# Side-chain substitutions in a minibinder for a Nif11 domain/cupin domain protein

The target was a Nif11 domain/cupin domain protein from Peptoniphilaceae.

Target sequence: MDKLYNIFKNIRFSSEDEIEEKIYEDDGIKVIRTMSLDQVTGFYDQDELEIVFLLKGKAQIEYEDGRRLDLGEGDSLVIRPHEIHRVSWQEEAVWLCIFRK

Starting minibinder: NHNLSEAQLRLEEKDGNFRYLRRQVRAVVRQVKEEGSAPDAEFDRLEALAREIRDQYDMPDSMFDHLMARIEEARANQ

Predicted starting complex, target first:
Amino acid sequence: MDKLYNIFKNIRFSSEDEIEEKIYEDDGIKVIRTMSLDQVTGFYDQDELEIVFLLKGKAQIEYEDGRRLDLGEGDSLVIRPHEIHRVSWQEEAVWLCIFRK
Amino acid sequence: NHNLSEAQLRLEEKDGNFRYLRRQVRAVVRQVKEEGSAPDAEFDRLEALAREIRDQYDMPDSMFDHLMARIEEARANQ
Repeated sequence: MDKLYNIFKNIRFSSEDEIEEKIYEDDGIKVIRTMSLDQVTGFYDQDELEIVFLLKGKAQIEYEDGRRLDLGEGDSLVIRPHEIHRVSWQEEAVWLCIFRK
Repeated sequence: NHNLSEAQLRLEEKDGNFRYLRRQVRAVVRQVKEEGSAPDAEFDRLEALAREIRDQYDMPDSMFDHLMARIEEARANQ
């Protein structure tokens, strides 16, 4: 019915796992909010194009070749299909992630 | 077993030490917020630990600066 969503409301963190909420999904696109206390990821190799926005907190994306991009609030970037990357560190991070399938 | 490379093991060790440090800093920040203070020795210990882990591993400057700023802010807010 009403699909109003506020990306800044009901923010919460878990020390166990990142918290993901699906905002929207169909056959072509997925949109999620990810809330990450301090989790570090391994390197991803994904089929989807991904657009990420860091809305709160701090984070760093590291690429396979060693390039590091520091992200602060309001920063966004495009991760292309098969662009190998990881979250090398983050702190109380709120992400908006958009995947093109 | 030959599934994990030396580089992978080093990365996991590095990530683990950085995450441990971030958790330690968060704990003192929480203590100041909830209890109004933390021992001066705890702030000094965390600053020393941050420098030690930075020296042992290739810690990103942005992470180090972030952690030192959080420690400084927590000390100032008690």

All structures and binding outcomes described here were computed, and none was measured.

## The aromatic contacts and the acidic patch

The first mutant changed binder leucine 11 to glutamine and methionine 63 to glutamate. Leu11, in helix 1, had rested against the target's Phe43 and Arg86, and Met63, in helix 3, against its Trp89. The predicted effect was strongly negative, and no reliable complex emerged. A charged carboxylate is plausibly a poor substitute for methionine on a tryptophan ring, although this pair could not separate the two substitutions. The starting design remained the parent sequence, which was replaced only when a mutant improved on it.

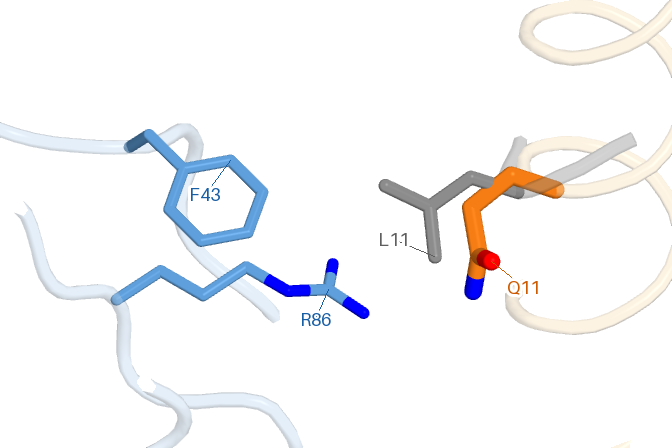
Binder leucine 11 to glutamine near target Phe43 and Arg86, with the old side chain gray, the new one orange and target residues blue. In every panel, a dashed line is a polar contact in that particular model; the description keeps to bonds found in a majority of the models.

Next, binder arginine 26 went to asparagine and arginine 70 to methionine. Both arginines had formed salt bridges with the target's Glu91, and Arg26 had also bridged to its Asp38 and lain against its Leu37. This pair was predicted to be highly deleterious. The binder's placement became uncertain, possibly because neutral side chains could not complement the acidic patch.

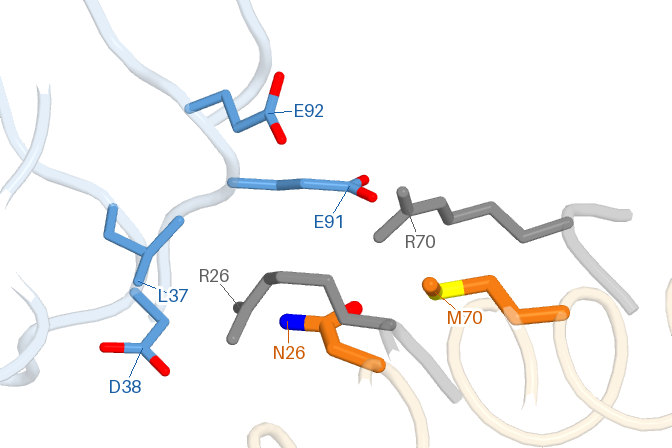
Binder arginine 26 to asparagine and arginine 70 to methionine, with target Leu37, Asp38, Glu91 and Glu92.

Another mutant combined binder arginine 23 to isoleucine with proline 60 to valine. Arg23 had paired with target Asp38, while Pro60, in the loop before helix 3, had leaned on target Gln60. It was a much poorer predicted binder, with no dependable binding mode. Proline restricts the backbone, so its removal may have loosened the loop, but the cause was unresolved.

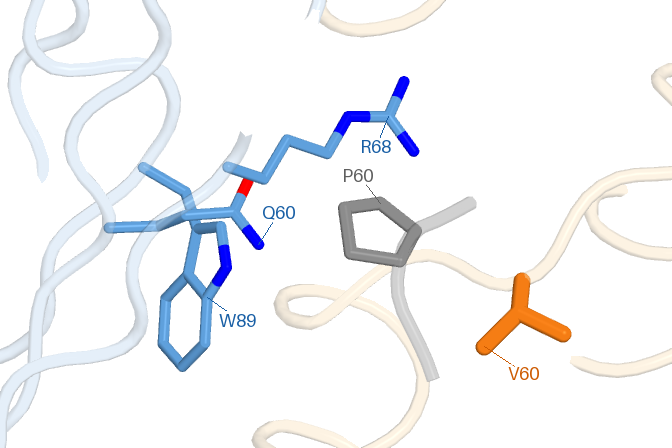
Binder proline 60 to valine, overlaid on the earlier design's pose, with target Gln60, Arg68 and Trp89.

Binder arginine 19 to leucine was then joined with arginine 26 to leucine. Arg19 had hydrogen-bonded to the backbone of target Ser15, packed against target Asp38 and Gln39, and shared with Arg26 the salt bridging to Asp38. The substitutions were predicted to be damaging, and the complex could not be modelled with confidence. Leucine retains some of arginine's hydrocarbon surface, but this polar site probably also needed charge and hydrogen-bond donors.

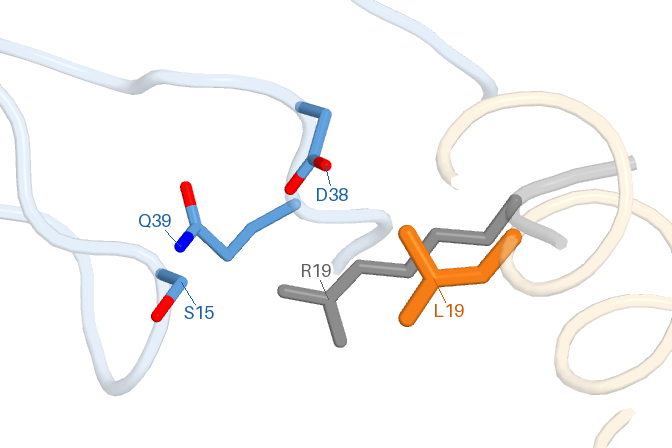
Binder arginine 19 to leucine beside target Ser15, Asp38 and Gln39.

## Polar contacts along helices 1 and 3

Binder aspartate 15 to glutamate came with serine 62 to aspartate. Asp15 had sat against the target's Val40 and formed a salt bridge with its Arg86, and Ser62 had hydrogen-bonded to its Asp70. The predicted effect was sharply negative, leaving no trustworthy interface. Asp62 would have set one carboxylate against another, and Glu15, though still acidic, may have been too long for its site.

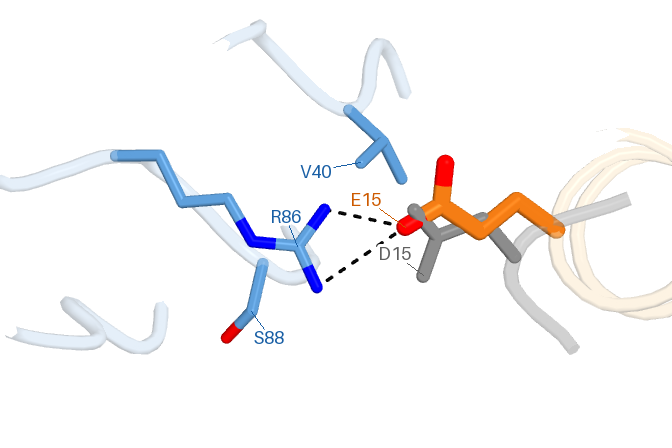
Binder aspartate 15 to glutamate, with target Val40, Arg86 and Ser88.

The following mutant carried binder arginine 23 to lysine and arginine 26 to phenylalanine, altering two salt-bridge partners of target Asp38. It proved a far poorer predicted binder and found no well-defined position on the target. Since lysine preserved the charge at 23, the uncharged ring at 26 seemed the likelier cause.

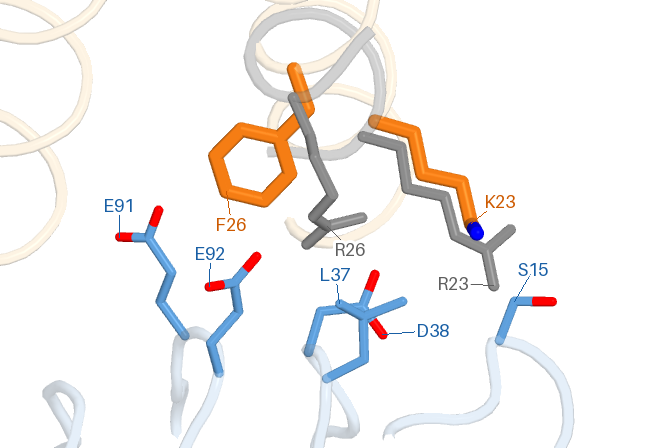
Binder arginine 26 to phenylalanine and arginine 23 to lysine, with target Ser15, Leu37, Asp38, Glu91 and Glu92.

Binder arginine 26 to tyrosine was paired with proline 60 to leucine, replacing the link to target Asp38 and Glu91 and the ring that touched target Gln60. The combination was predicted to be severely damaging, again without a credible complex. A tyrosine hydroxyl can donate a hydrogen bond, but presumably could not replace a cation spanning two carboxylates. The loop substitution may also have contributed.

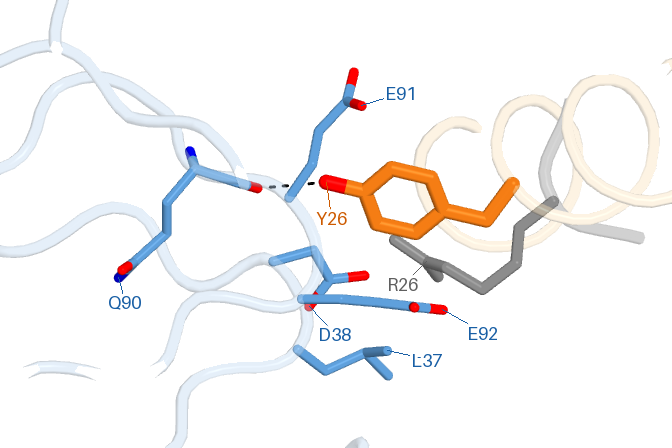
Binder arginine 26 to tyrosine among target Leu37, Asp38, Gln90, Glu91 and Glu92.

## The surface around the target's Trp89

Binder arginine 22 to phenylalanine and methionine 63 to valine changed two residues that lay against target Trp89. Arg22 had also hydrogen-bonded to the backbone of target Asp38 and paired with target Glu91. A large negative effect was predicted, and the docking was unreliable. Hydrophobic character was evidently not enough: phenylalanine lacks arginine's donors, and valine lacks methionine's reach.

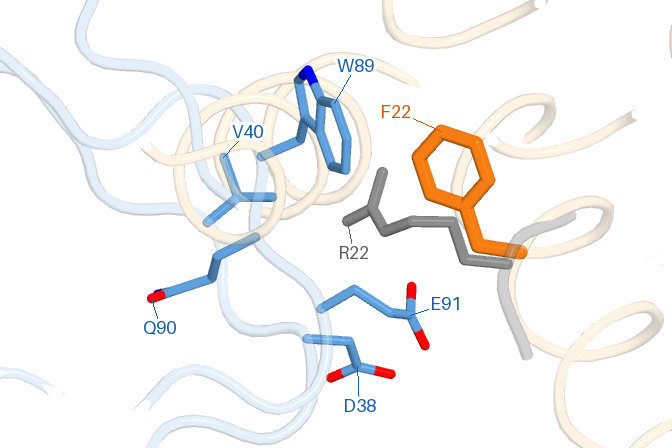
Binder arginine 22 to phenylalanine, overlaid on the earlier design's pose, with target Asp38, Val40, Trp89, Gln90 and Glu91.

Binder arginine 22 to isoleucine was next combined with serine 62 to tryptophan, affecting the same Arg22 contacts and the hydrogen bond to target Asp70. These substitutions were predicted to be strongly deleterious. No convincing arrangement was found, perhaps because isoleucine could make no polar side-chain contacts or because an indole crowded the space that had held a serine.

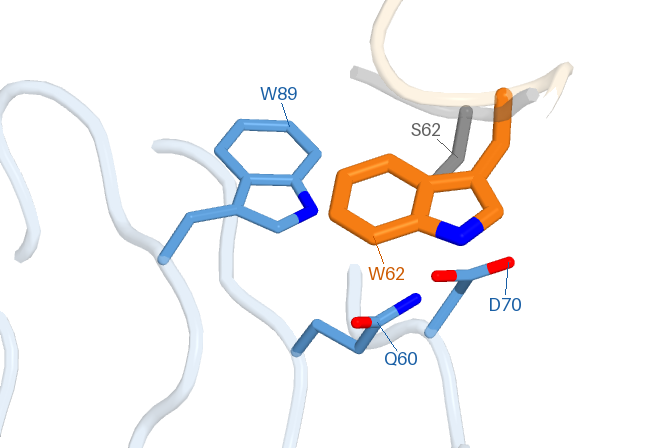
Binder serine 62 to tryptophan, overlaid on the earlier design's pose, with target Gln60, Asp70 and Trp89.

## Helix 1 and its neighbours in the binder

Binder leucine 11 to glutamine returned, now with isoleucine 53 to valine. Leu11 had covered target Phe43 and Arg86, whereas Ile53, in helix 2, had no persistent target contact. This mutant was a better predicted binder and became the parent sequence. Gln11 only grazed target Arg86, Val53 stayed out of contact, and binder Lys14 no longer lay close to the like charge of Arg86. Relief of that repulsion may have helped, though neither substitution could be credited alone. The result also pointed to Glu63 as the first mutant's liability.

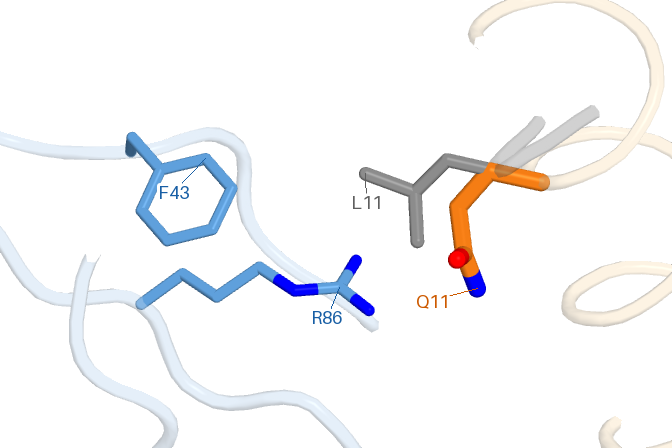
Binder leucine 11 to glutamine next to target Phe43 and Arg86.

On this parent sequence, binder glycine 16 went to alanine and methionine 63 to glutamate. Gly16 had made no lasting contact, while Met63 had lain on target Trp89. The predicted effect was heavily negative, and the binding mode became uncertain. This second setback with Glu63 supported a need for nonpolar packing on the indole, although harm from Ala16 was not excluded.

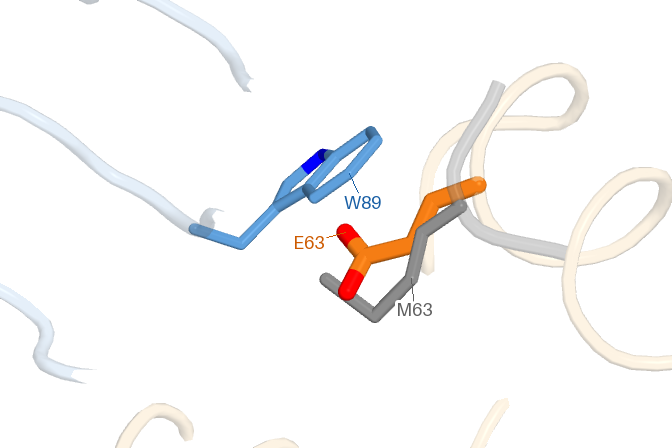
Binder methionine 63 to glutamate beside target Trp89.

Binder asparagine 17 to glutamine and lysine 33 to glutamate changed two helix 1 residues that did not regularly touch the target. They were predicted to be beneficial, and both entered the parent sequence. Neither new residue formed a stable contact, so the interface offered no direct explanation. Glutamine's greater helix propensity was one possibility.

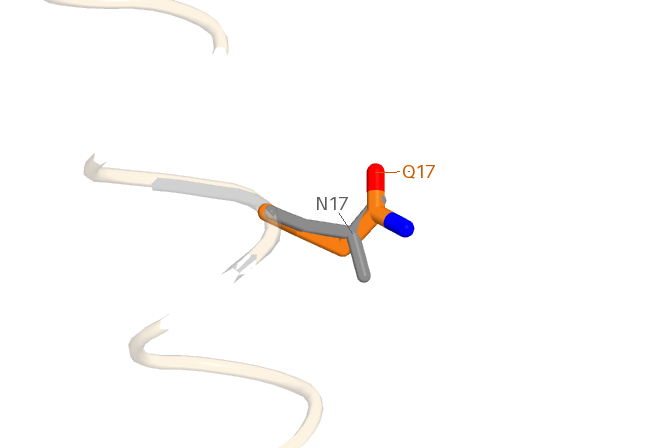
Binder asparagine 17 to glutamine, with no target residue near enough to be drawn.

## The loop around the target's Asp38

Binder arginine 19 to tyrosine was tried with arginine 23 to lysine. Both arginines had formed salt bridges with target Asp38, and in this parent sequence Arg19 hydrogen-bonded to the backbones of target Ser15 and Asp38. The mutant was a markedly poorer predicted binder, and its interface could not be established. Tyrosine probably could not reproduce the charge and multiple donors of a guanidinium group.

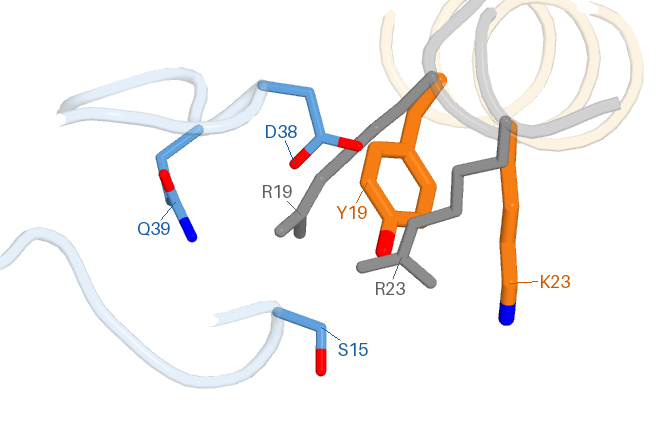
Binder arginine 19 to tyrosine and arginine 23 to lysine, with target Ser15, Asp38 and Gln39.

Binder phenylalanine 18 to histidine accompanied arginine 23 to methionine. Phe18 had no consistent target contact, and Arg23 had its salt bridge with target Asp38. The pair was predicted to be advantageous and was carried forward. Neither new residue engaged the target steadily; binder Arg19 also lost its hydrogen bond to the Asp38 backbone, and binder Ser62 its packing on target Asp70. These losses did not explain the gain. The Arg23 bridge was dispensable here, however, suggesting that earlier mutants at 23 had suffered mainly from their other substitutions.

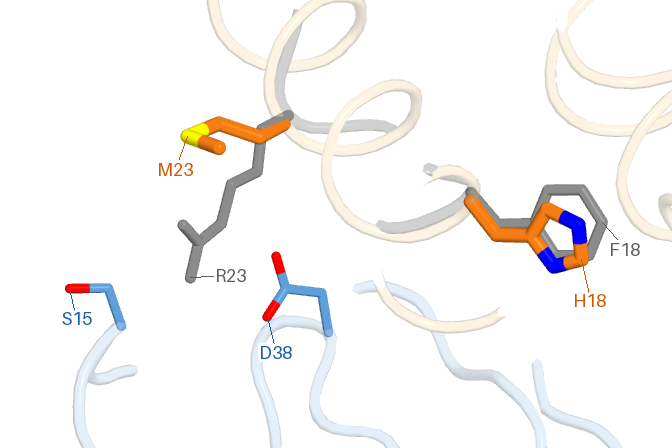
Binder arginine 23 to methionine and phenylalanine 18 to histidine, with target Ser15 and Asp38.

## The margins of the interface

The next mutant changed binder aspartate 15 to glycine and proline 60 to glutamate. Asp15 had engaged target Val40 and Arg86, while Pro60 by now only brushed target Gln60, Arg68 and Trp89. The result was predicted to be very damaging. Glu60 gained a hydrogen bond to target Gln60 and a salt bridge with target Arg68, but Gly15 made no steady contact, and binder Arg19 and Arg26 stopped packing on target Gln39 and Asp38, respectively. The new bonds apparently could not offset a lost anchor on helix 1 or a more flexible backbone.

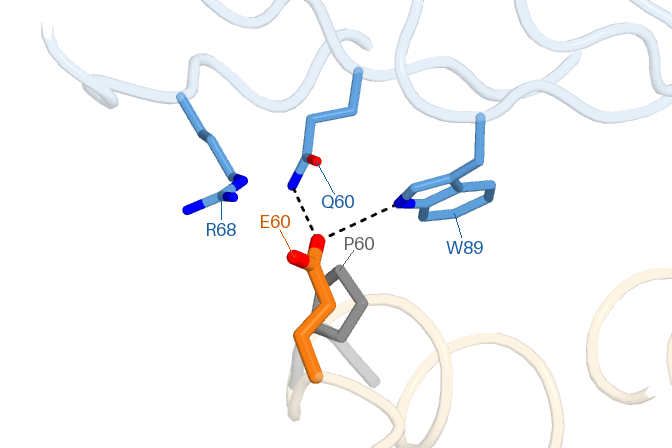
Binder proline 60 to glutamate, with target Gln60, Arg68 and Trp89.

Binder arginine 19 to glutamine was combined with arginine 30 to glutamate. Arg19 had held target Ser15, Asp38 and Gln39, and Arg30, further along helix 1, had formed a salt bridge with target Glu92. The predicted effect was negative. Gln19 made only glancing contact with Asp38 and Gln39, Glu30 left Glu92, and binder Arg26 lost its packing on Asp38 and its bridge to target Glu91. Less positive charge facing these acidic residues was the likely cause.

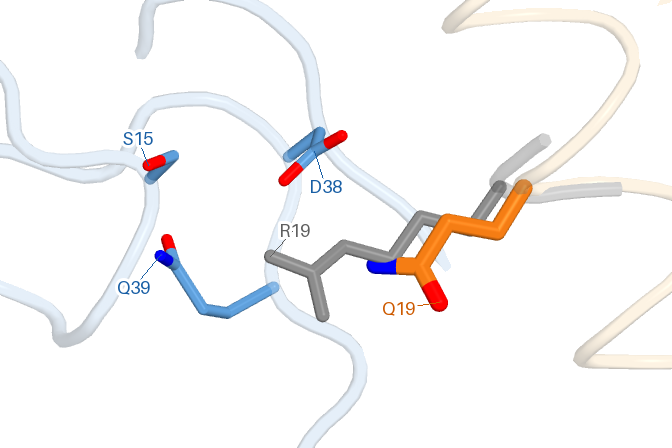
Binder arginine 19 to glutamine near target Ser15, Asp38 and Gln39.

Binder arginine 30 to valine and leucine 67 to aspartate replaced the partner of target Glu92 and a helix 3 residue that skimmed target Glu91. They gave a much poorer predicted binder. Val30 made no sustained contact, and Asp67 brought a negative charge close to Glu91. Binder Arg22 lost its hydrogen bond to the backbone of target Asp38, and binder Arg26 its packing on that residue. Trading an attraction for a repulsion probably unsettled the neighbouring contacts.

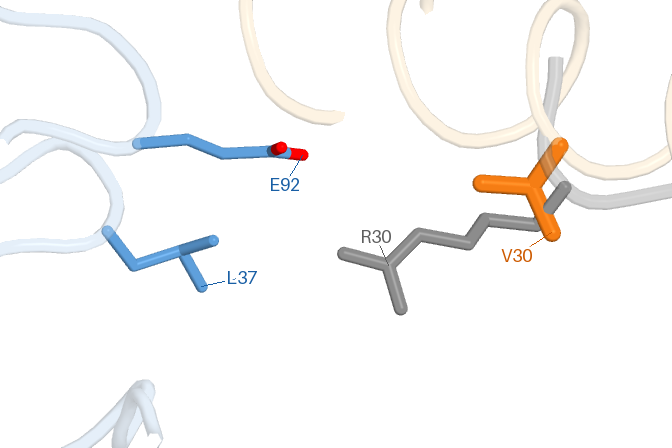
Binder arginine 30 to valine, with target Leu37 and Glu92.

Binder arginine 19 to histidine was coupled with serine 62 to asparagine. Arg19 had its network around target Asp38, and Ser62 had hydrogen bonds to target Gln60 and Asp70. The mutant was predicted to be highly deleterious. His19 merely packed on Asp38, while Asn62 bonded to Asp70 and pressed against it and target Trp89, losing the bond to Gln60. Binder Asp15 lost its packing on target Val40, Arg22 its bond to the Asp38 backbone, and His66 its packing on Trp89. A shorter, mostly neutral residue at 19 or a bulkier one at 62 may have shifted the fit.

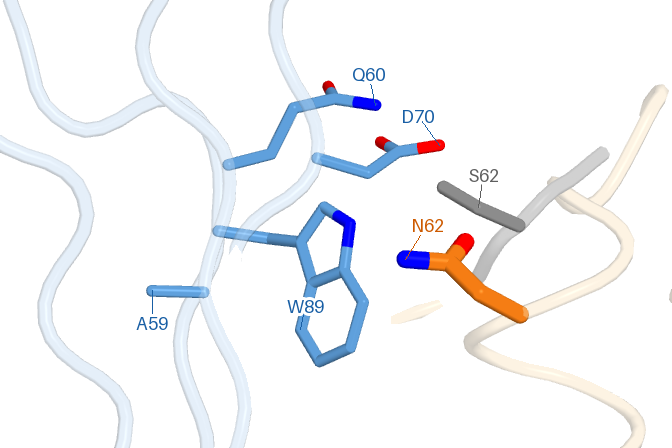
Binder arginine 19 to histidine was omitted from this view of serine 62 to asparagine with target Ala59, Gln60, Asp70 and Trp89.

## The interface as a whole

The best design carried Gln11, Gln17, His18, Met23, Glu33 and Val53. It was a far better predicted binder than the start, with a confidently modelled interface, although none of these residues formed a substantial target contact.

Final minibinder: NHNLSEAQLRQEEKDGQHRYLRMQVRAVVRQVEEEGSAPDAEFDRLEALAREVRDQYDMPDSMFDHLMARIEEARANQ

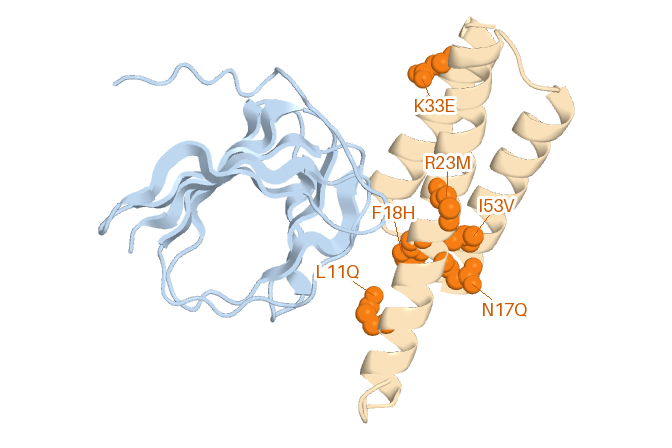
The final complex, with the target pale blue, the binder pale orange and side chains that differ from the start as orange spheres.

Because substitutions came in pairs, preferences at single positions remained inferences. The predictions favored arginines at binder positions 19, 22, 26 and 30, along helix 1. Arg19 engaged target Ser15, Asp38 and Gln39, while Arg22 bonded to the target backbone at Asp38 and Gln90 and lay on Trp89. Arg26 bridged target Asp38 and Glu91, and Arg30 paired with target Glu92. From helix 3, binder Arg70 reached both glutamates.

Elsewhere, the predictions favored a short acid at binder position 15 for target Val40 and Arg86, proline in the loop at 60, a small hydroxyl at 62 for target Gln60 and Asp70, and a long nonpolar side chain at 63 for target Trp89. Binder His66 packed on target Lys58, Trp89 and Glu91 but was never varied. They disfavored neutral or aromatic replacements for the central arginines, bulk at 62, and carboxylates facing the target's Asp70, Trp89 or Glu91. The predicted gains came from peripheral and noncontacting positions, with these central residues left in place.